# Fitting a Nanobody to an Acidic, Histidine-Lined Site on a Phage Phospholipase

The target is a phospholipase from Caudoviricetes, the tailed bacteriophages; the chain shown may be one domain of it. The binder is a nanobody, a single antibody domain that usually grips its target through three loops, CDR1, CDR2 and CDR3.

Target sequence: MPEAARKDQQDDVHSPDGTGDCCGDPTTQKTDEGSNNVFVNGFGVVREGDKMITHNSDDGGCCVPHAPVLTTFSSSVYINGKRAGRKGDMYEDHEIITGSTSVFIGG

Starting nanobody: QVQLVESGGGLVQSGDSLRLSCTASGRIFPLNKMGWYRQAPGKRRELVADINLRGRAFYADSVKGRFTISRDNTKDTVYLQMNSLKPEDTAVYYCNAFVRAERVPYWGKGTQVTVSS

The predicted pose of the binder on its target:
Amino acid sequence: MPEAARKDQQDDVHSPDGTGDCCGDPTTQKTDEGSNNVFVNGFGVVREGDKMITHNSDDGGCCVPHAPVLTTFSSSVYINGKRAGRKGDMYEDHEIITGSTSVFIGG
Amino acid sequence: QVQLVESGGGLVQSGDSLRLSCTASGRIFPLNKMGWYRQAPGKRRELVADINLRGRAFYADSVKGRFTISRDNTKDTVYLQMNSLKPEDTAVYYCNAFVRAERVPYWGKGTQVTVSS
């Protein structure tokens, strides 16, 4: 059962973005947007369509800022009408690699 | 439409090695990420390794030091060298690619890897 993912840089997101000299190496980035009123460990739950932290990418050029949105999520658990995000869910090609050690969201 | 075809799966003994290959066909745009996921019965699919267009790799903790991912962009092919295989590595291994120009992931049909003790 996957760990709930939390907004405001509380969870790590593997970023495969790496362009060498202008974007640096692939990095661990962070969650950003999420619920303002449904909390896990004191931080809002990330949801369908929420953005991760803005960071540089080689998408469309060298060192172009982007903030992918969450595109995979729970099939059955909704937070504020949006499906909930967990460890293992994807911001496009970026994967959430940490989550709550105490709260899990199935589906 | 991109099609991904995996090969190289099979039945091996604990401690053996296998090399998986996956070739993409039909791409128009770069395959910004290619990678391997695996799914054991009754478990959710998990990332094993991925590799970006520049050849930089990421590995799940459970496979670090044992598995090596690489890609050949002239053949649109990604490889997974799996050394020191354990029964816990038994799963269907799925090839994955992401095309950022289309914002679309592509998946292979999977190849079975079975590691007997």

Both chains are numbered sequentially from their first residue, so the nanobody numbers do not follow an antibody scheme.

The target site is rich in acids: Asp17, Asp58, Asp59, Glu92, Asp93 and Glu95. Among them sit His14 and two prolines, Pro2 and Pro16. In the starting nanobody, Arg100 in CDR3 forms salt bridges with target Asp17, Asp58 and Asp93, while Phe98 packs against Glu92 and Asp93. Lys33 in CDR1 lies against Pro16 and Asp93. In CDR2, Asp50 hydrogen-bonds to His14, Phe58 packs on the same histidine, and the Asn52 side chain hydrogen-bonds to the backbone of Pro16. Framework residues Tyr37, Arg44 and Leu47 add contacts along one edge.

Every structure and outcome below was computed by a prediction model; none has been tested in the laboratory. Each variant was built on the best design so far, called the reference.

## 1. Leu53Arg and Phe98Tyr

The first variant carried two replacements. Leu53, in CDR2, had no lasting contact with the target. Phe98, in CDR3, packed on target Glu92 and Asp93.

The variant was predicted to bind more tightly, and it became the reference. Tyr98 kept the packing and added a hydrogen bond to Glu92, while the Arg53 side chain hydrogen-bonded to the backbone of Asp58. Polar groups probably suit this acidic surface, but the pair cannot be separated.

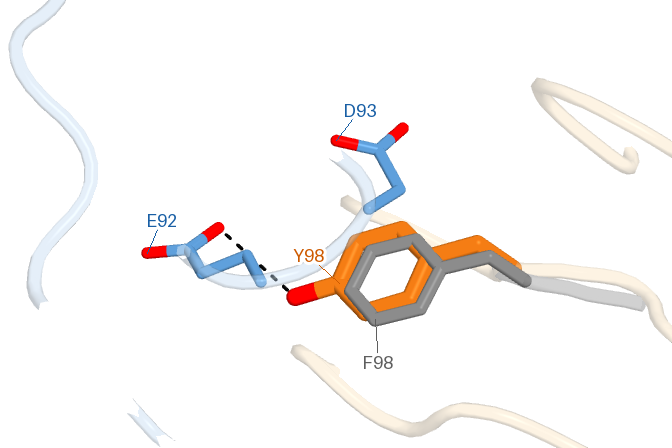
Phe98Tyr beside target Glu92 and Asp93, with the old side chain in gray, the new one in orange and the target residues in blue. Here and below, any dashes link polar atoms that lie close in one sampled model; the discussion ignores those that don't recur across predictions.

## 2. Asn32Arg and Arg54Val

Asn32, in CDR1, only grazed target Asp93. Arg54, in CDR2, packed on Cys23. One replacement added a positive charge and the other removed one.

Predicted binding was far weaker, so the reference stayed. The model found no placement it trusted, which leaves the new contacts unreadable. Losing the charge at 54 may have hurt near so many acids, though Asn32Arg could equally be to blame.

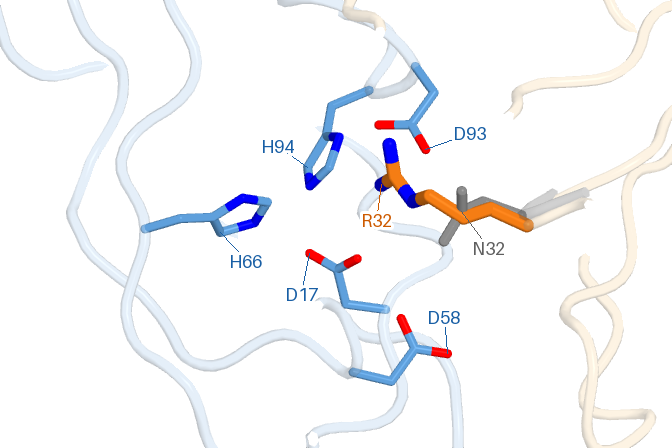
Asn32Arg laid onto the earlier design's pose, near target Asp17, Asp58, His66, Asp93 and His94.

## 3. Lys33Tyr

This single replacement put an aromatic ring where Lys33 had packed on target Pro16 and Asp93.

The variant was predicted to bind far more weakly than the reference, which was kept. No dependable pose emerged, so Tyr33 cannot be assigned contacts. The likely problem is charge: lysine is positive and can complement Asp93, whereas tyrosine is neutral.

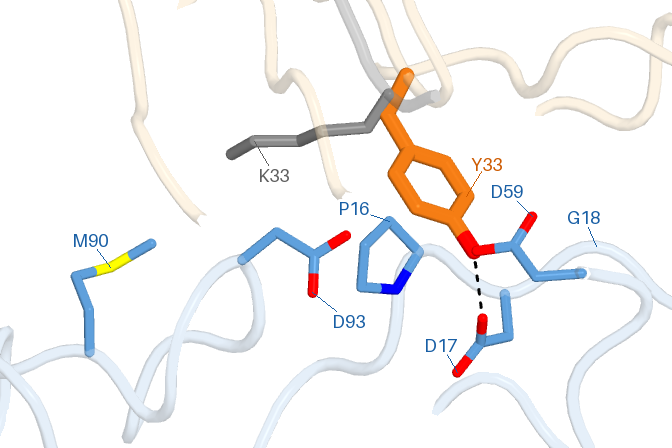
Lys33Tyr in CDR1, with target Pro16, Asp17, Gly18, Asp59, Met90 and Asp93.

## 4. Phe58Tyr

Phe58, in CDR2, packed on target His14. Tyrosine keeps the aromatic ring and adds a hydroxyl group.

This variant was predicted to bind more tightly and became the new reference. Tyr58 still packed on His14, and no new contact appeared for it. Elsewhere, Arg100 lost its salt bridge with Asp58. The listed contacts therefore do not explain the gain; they show only that the ring's role was preserved.

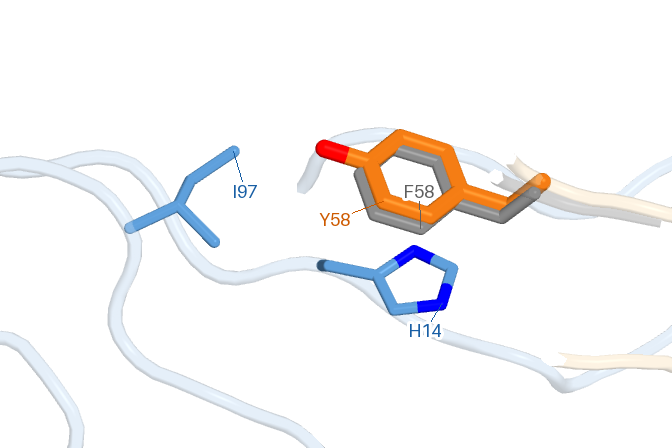
Phe58Tyr in CDR2, next to target His14 and Ile97.

## 5. Lys33Arg and Arg103Lys

Position 33 came up again, this time exchanging one positive side chain for another. Lys33 still packed on target Pro16 and Asp93. The second replacement, at Arg103 in CDR3, changed a residue with no lasting target contact.

Predicted binding improved again, and both replacements were carried forward in the reference. Arg33 packed on the same two residues, and Lys103 remained without a steady contact. Asn52 gained packing on Pro16, while Arg56 lost its salt bridge with Asp25 and its packing on Pro26. Keeping a positive charge near Asp93 fits the result, but the contacts do not account for the improvement or divide it between the two changes.

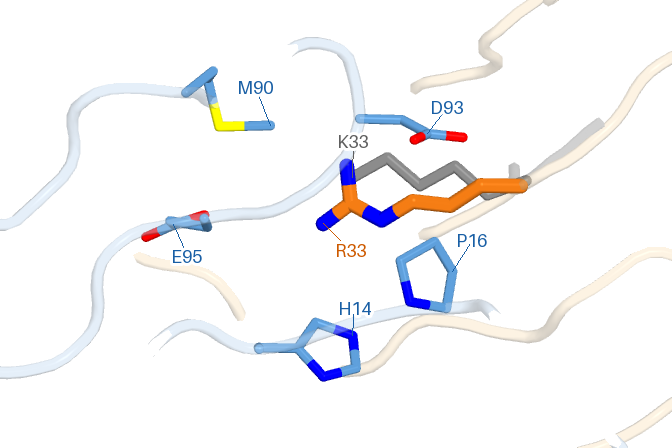
Lys33Arg in CDR1, with target His14, Pro16, Met90, Asp93 and Glu95.

## 6. Tyr58Asn

Tyr58 packed on target His14. Asparagine is also polar, but it is smaller and has no ring.

The variant was predicted to bind far more weakly, and the reference was unchanged. Its modelled position was too uncertain to reveal what Asn58 touched. The probable cause is the loss of the aromatic surface that had covered His14.

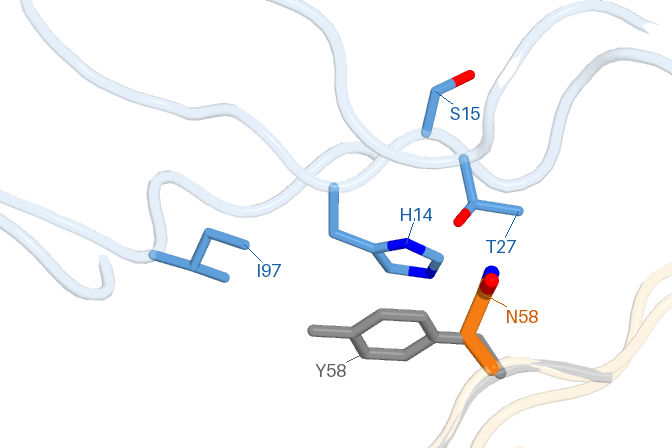
Tyr58Asn laid onto the earlier design's pose, near target His14, Ser15, Thr27 and Ile97.

## 7. Asn52Asp and Arg100Glu

Both replacements introduced negative charge. The Asn52 side chain hydrogen-bonded to the backbone of target Pro16 and packed on that residue. Arg100 held salt bridges with Asp17 and Asp93, plus a hydrogen bond to Ser57.

The pair was predicted to bind far more weakly, leaving the reference in place. The complex was not modelled with confidence. Glutamate at 100 would probably be repelled by the acids that arginine had paired with, but the contribution of Asp52 remains unknown.

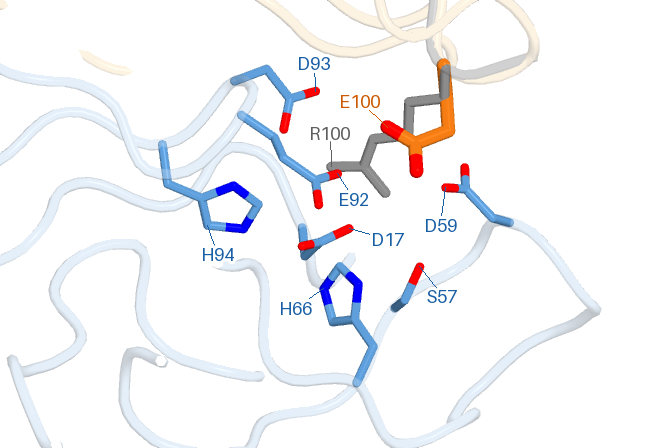
Arg100Glu laid onto the earlier design's pose, among target Asp17, Ser57, Asp59, His66, Glu92, Asp93 and His94.

## 8. Arg54Leu and Tyr98Asn

By this stage Arg54 packed on target Asp58, and Tyr98 packed on Glu92 and Asp93. The replacements took the charge from the first position and the ring from the second.

Predicted binding fell sharply, and the reference was retained. There was no trustworthy pose from which to read new contacts. Either loss could matter: leucine cannot complement an acid, and asparagine offers no aromatic surface.

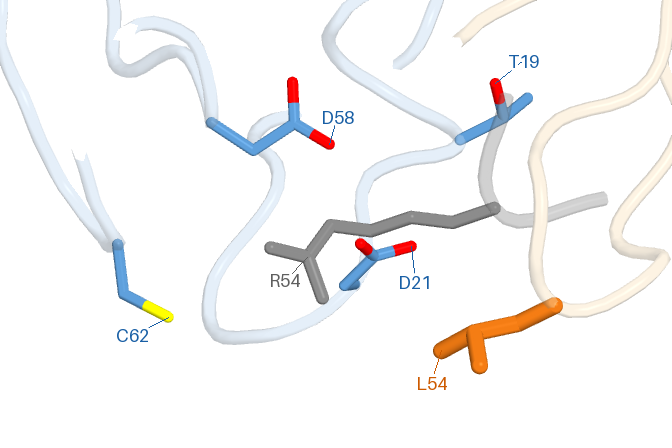
Arg54Leu in CDR2, near target Thr19, Asp21, Asp58 and Cys62.

## 9. Arg54Met and Tyr98Gly

The same two positions were changed again. Methionine is long and flexible but uncharged, unlike the Arg54 that packed on target Asp58. Glycine has no side chain to replace Tyr98 against Glu92 and Asp93.

This variant, too, was predicted to bind far more weakly than the reference, which did not change. Its placement was unreliable. The missing ring at 98 is a plausible cause, with the missing charge at 54 as another; the pair does not say which dominated.

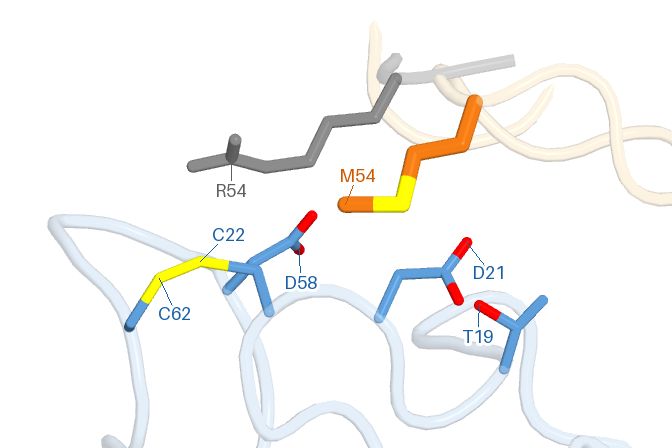
Arg54Met in CDR2, near target Thr19, Asp21, Cys22, Asp58 and Cys62.

## 10. Tyr98Lys

Here Tyr98 was replaced alone. It packed on target Glu92 and Asp93, two acids that might seem to welcome a lysine.

The variant was predicted to bind far more weakly, so Tyr98 stayed in the reference. No confident arrangement showed where Lys98 went. The result suggests that positive charge cannot stand in for the aromatic ring here, even beside two acids.

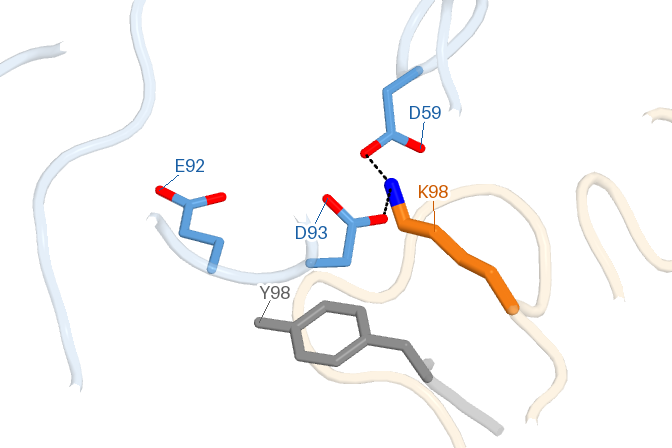
Tyr98Lys in CDR3, facing target Asp59, Glu92 and Asp93.

## 11. Asp50Leu and Arg100Gln

Asp50, in CDR2, hydrogen-bonded to target His14 and packed on it. Arg100 formed salt bridges with Asp17 and Asp93 and a hydrogen bond to Ser57. Both charged residues became neutral.

Predicted binding was far weaker, and the reference held. The model again gave no firm pose. Leucine cannot make the side-chain hydrogen bond that Asp50 made, and glutamine cannot form salt bridges, so either change may have contributed.

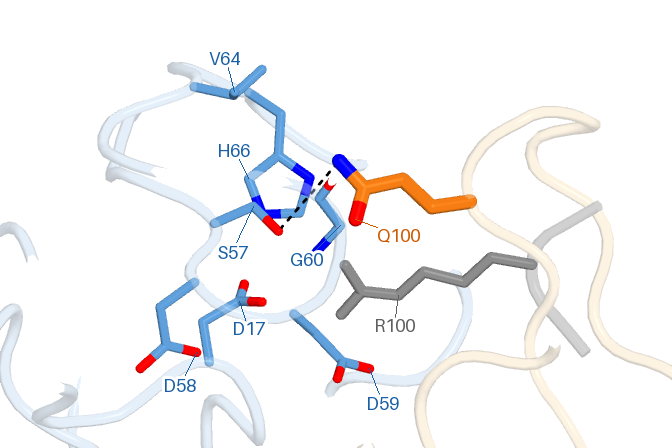
Arg100Gln in CDR3, with target Asp17, Ser57, Asp58, Asp59, Gly60, Val64 and His66.

## 12. Asn52Ile and Tyr98Lys

Asn52 used its side chain to hydrogen-bond to the backbone of target Pro16, and it also packed there. Tyr98 packed on Glu92 and Asp93. This variant combined a greasy residue at 52 with the lysine already tried at 98.

It was predicted to bind far more weakly than the reference, which was kept. New contacts could not be established. Tyr98Lys had brought a large predicted loss by itself, so this result says little about Ile52.

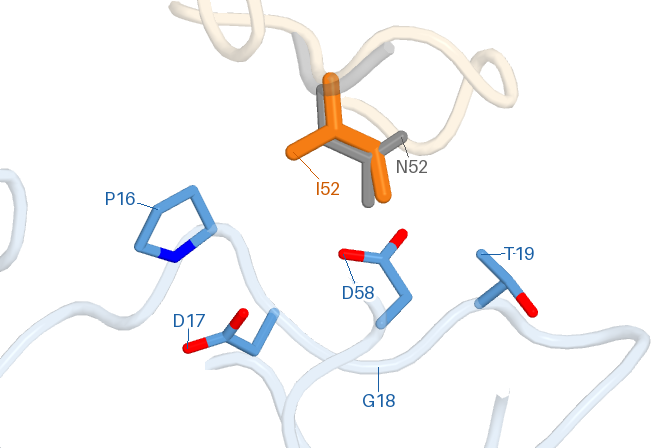
Asn52Ile laid onto the earlier design's pose, near target Pro16, Asp17, Gly18, Thr19 and Asp58.

## 13. Arg33Gln and Arg100His

Two arginines were replaced together. Arg33 packed on target Pro16 and Asp93; Arg100 made salt bridges with Asp17 and Asp93 and hydrogen-bonded to Ser57.

The outcome was a far weaker predicted interaction, with no change of reference. This time contacts could be read. Gln33 packed on the same residues as before, while His100 packed on Asp59 and hydrogen-bonded to Asp93. The salt bridges from position 100 were gone, as was Asn52's packing on Pro16. Reduced positive charge is a likely factor, though the two positions remain entangled.

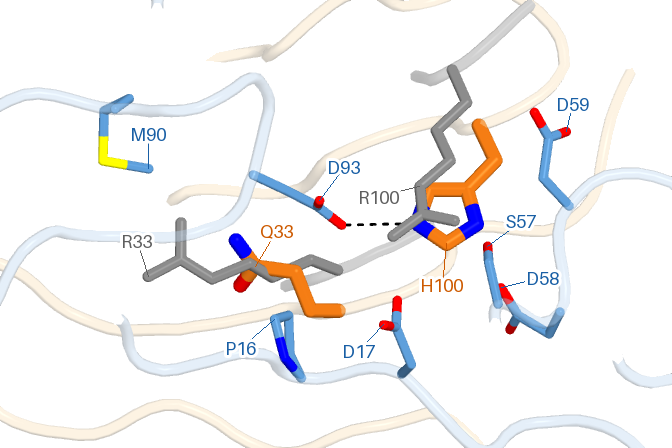
Arg33Gln and Arg100His, with target Pro16, Asp17, Ser57, Asp58, Asp59, Met90 and Asp93.

## 14. Asp50Lys and Tyr58Glu

Both original residues met target His14: Asp50 through a hydrogen bond and packing, Tyr58 through packing. The replacements reversed the charge at 50 and exchanged the ring at 58 for an acid.

The variant was predicted to bind far more weakly, and the reference survived. The predicted complex was too uncertain to supply contacts. Losing the ring over His14 probably mattered, as it may have with Tyr58Asn, but Lys50 could also have done harm.

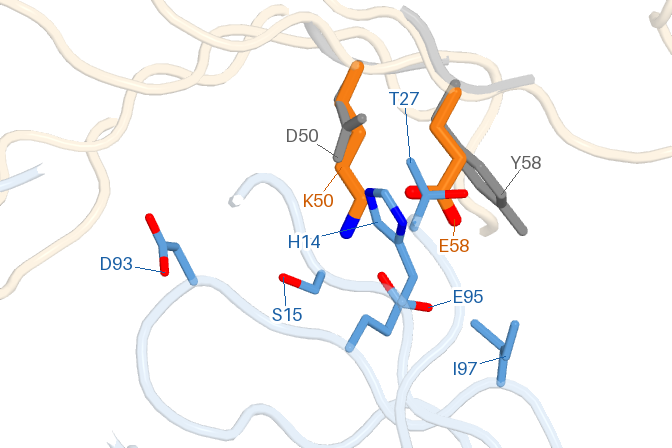
Asp50Lys and Tyr58Glu laid onto the earlier design's pose, near target His14, Ser15, Thr27, Asp93, Glu95 and Ile97.

## 15. Asp50Thr

This variant tested position 50 alone. Asp50 hydrogen-bonded to target His14 and packed on it; threonine is polar but smaller and uncharged.

Predicted binding was again far weaker, and Asp50 remained in the reference. No reliable pose was available. Since threonine can still form hydrogen bonds, the negative charge of aspartate may be what suits His14.

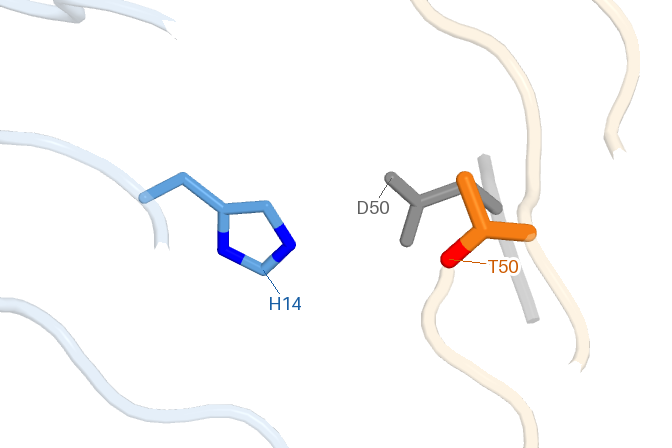
Asp50Thr in CDR2, beside target His14.

## 16. Arg54Gly and Arg100Gln

Arg54 packed on target Asp58. Arg100 bridged to Asp17 and Asp93 and hydrogen-bonded to Ser57. Glycine and glutamine removed both positive charges.

The model predicted far weaker binding, and the reference went forward unchanged. It did not place the complex confidently. Less positive charge against an acidic site is the simplest explanation, but the result cannot be assigned to one arginine.

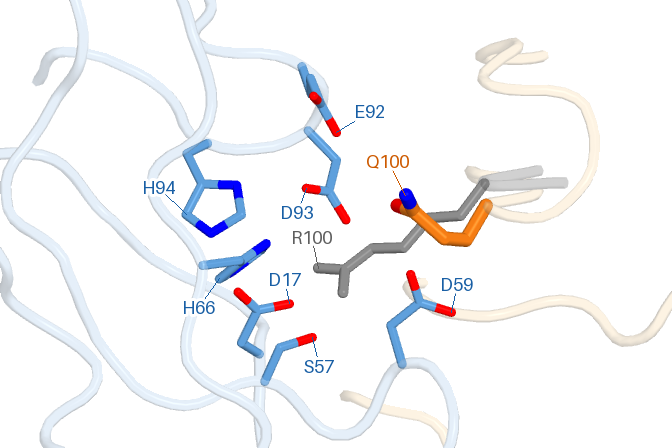
Arg100Gln in CDR3, with target Asp17, Ser57, Asp59, His66, Glu92, Asp93 and His94.

## 17. Asn52Ile and Tyr58Phe

Asn52 hydrogen-bonded through its side chain to the backbone of target Pro16 and packed on it. Tyr58 packed on His14. Phenylalanine at 58 restored the starting residue.

The pair was predicted to bind far more weakly, so neither replacement was kept. Both new side chains retained their packing, Ile52 on Pro16 and Phe58 on His14. The hydrogen bond from position 52 disappeared, as did Arg44's to the backbone of Lys87. Isoleucine's inability to form that side-chain hydrogen bond is a plausible contributor, not an isolated cause.

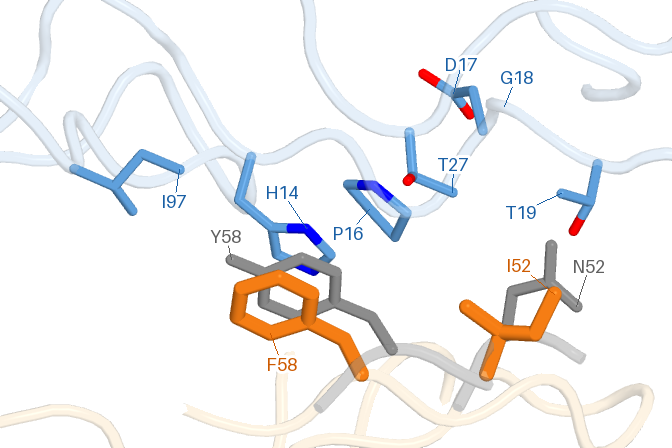
Asn52Ile and Tyr58Phe, near target His14, Pro16, Asp17, Gly18, Thr19, Thr27 and Ile97.

## 18. Tyr58Trp and Tyr98Pro

Tyr58 packed on target His14, and Tyr98 on Glu92 and Asp93. One replacement enlarged an aromatic side chain; the other removed one.

Predicted binding dropped far below that of the reference, which stayed in place. Trp58 packed on His14 and also reached Pro26. Pro98 touched only Asp93 of the original pair. Arg53 gained a side-chain hydrogen bond to the backbone of Asp58, while Arg100 lost its bond to Ser57. The lost ring at 98 may outweigh the extra packing at 58, but the variant does not separate them.

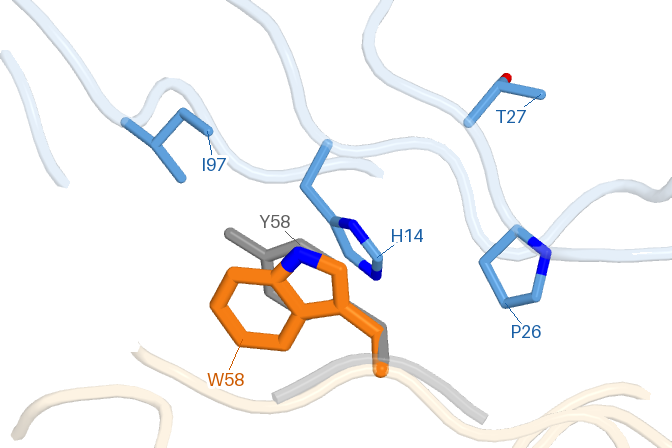
Tyr58Trp in CDR2, with target His14, Pro26, Thr27 and Ile97.

## 19. Arg33His and Tyr58Asp

Arg33 packed on target Pro16 and Asp93, and Tyr58 packed on His14. Histidine is more weakly basic than arginine, and aspartate is small and negative.

The variant was predicted to bind far more weakly, and the reference was not replaced. His33 kept the packing and hydrogen-bonded to Asp93. Asp58 packed on His14 and Thr27 and hydrogen-bonded to Thr27. Asn52's side-chain hydrogen bond moved from the backbone of Pro16 to that of Asp17, and Leu47 gained packing on His14. However, Tyr37 lost its hydrogen bond to Glu95 and Arg44 its packing on Pro2. New local contacts evidently did not offset the change, perhaps because the ring at 58 was missing.

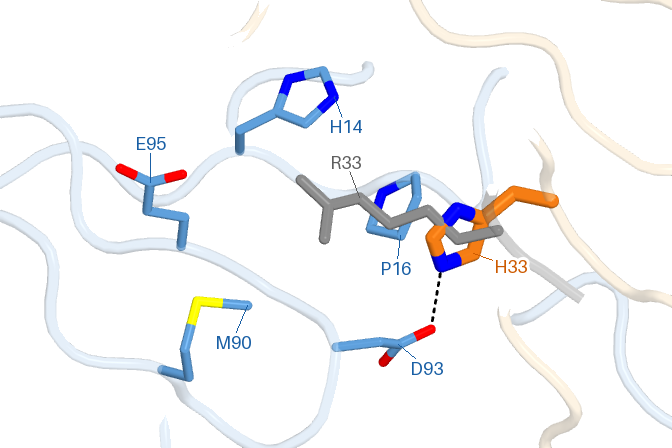
Arg33His in CDR1, with target His14, Pro16, Met90, Asp93 and Glu95.

## The final design

The best design overall was the one reached with Lys33Arg and Arg103Lys. Relative to the start it carries Lys33Arg, Leu53Arg, Phe58Tyr, Phe98Tyr and Arg103Lys, and it is predicted to bind far more tightly.

Final nanobody: QVQLVESGGGLVQSGDSLRLSCTASGRIFPLNRMGWYRQAPGKRRELVADINRRGRAYYADSVKGRFTISRDNTKDTVYLQMNSLKPEDTAVYYCNAYVRAEKVPYWGKGTQVTVSS

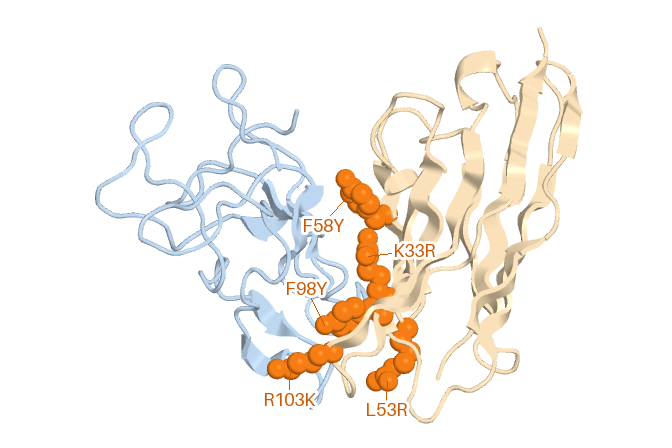
The whole final complex, with the target in pale blue, the nanobody in pale orange and the side chains that differ from the start as orange spheres.

## What this target wants from a binder

The predictions favor a binder that answers the target's acids with positive charge while keeping aromatic rings at two places. At position 100, arginine meets Asp17 and Asp93. Glutamate, glutamine and histidine all accompanied large predicted losses, though always with a second replacement. At 33, a positive side chain near Asp93 is favored: tyrosine failed in the predictions on its own, and glutamine and histidine did so in pairs. Arginine is also the safer choice at 54, near Asp58, but no variant tested that position alone.

Positions 58 and 98 call for tyrosine. At 58 the ring covers His14; Phe58Tyr alone improved the prediction, and Tyr58Asn alone greatly worsened it. An aromatic ring may not be sufficient, since phenylalanine and tryptophan also appeared in weaker pairs. At 98 the ring lies against Glu92 and Asp93, and lysine alone was a poor substitute despite its charge.

Position 50 favors aspartate beside His14, as even threonine was predicted to be costly. Position 52 appears to favor asparagine, whose side chain reaches the backbone of Pro16, though aspartate and isoleucine were tried only in pairs. Arg53 came in with a favorable pair, so its own value is unproven, and Lys103 has no steady contact to explain a benefit.

The predictions advise against adding negative charge opposite the acids, trading the tyrosines for small or non-aromatic residues, or removing Asp50. They also caution against counting contacts alone: several variants kept or gained local contacts and were still predicted to bind far more weakly.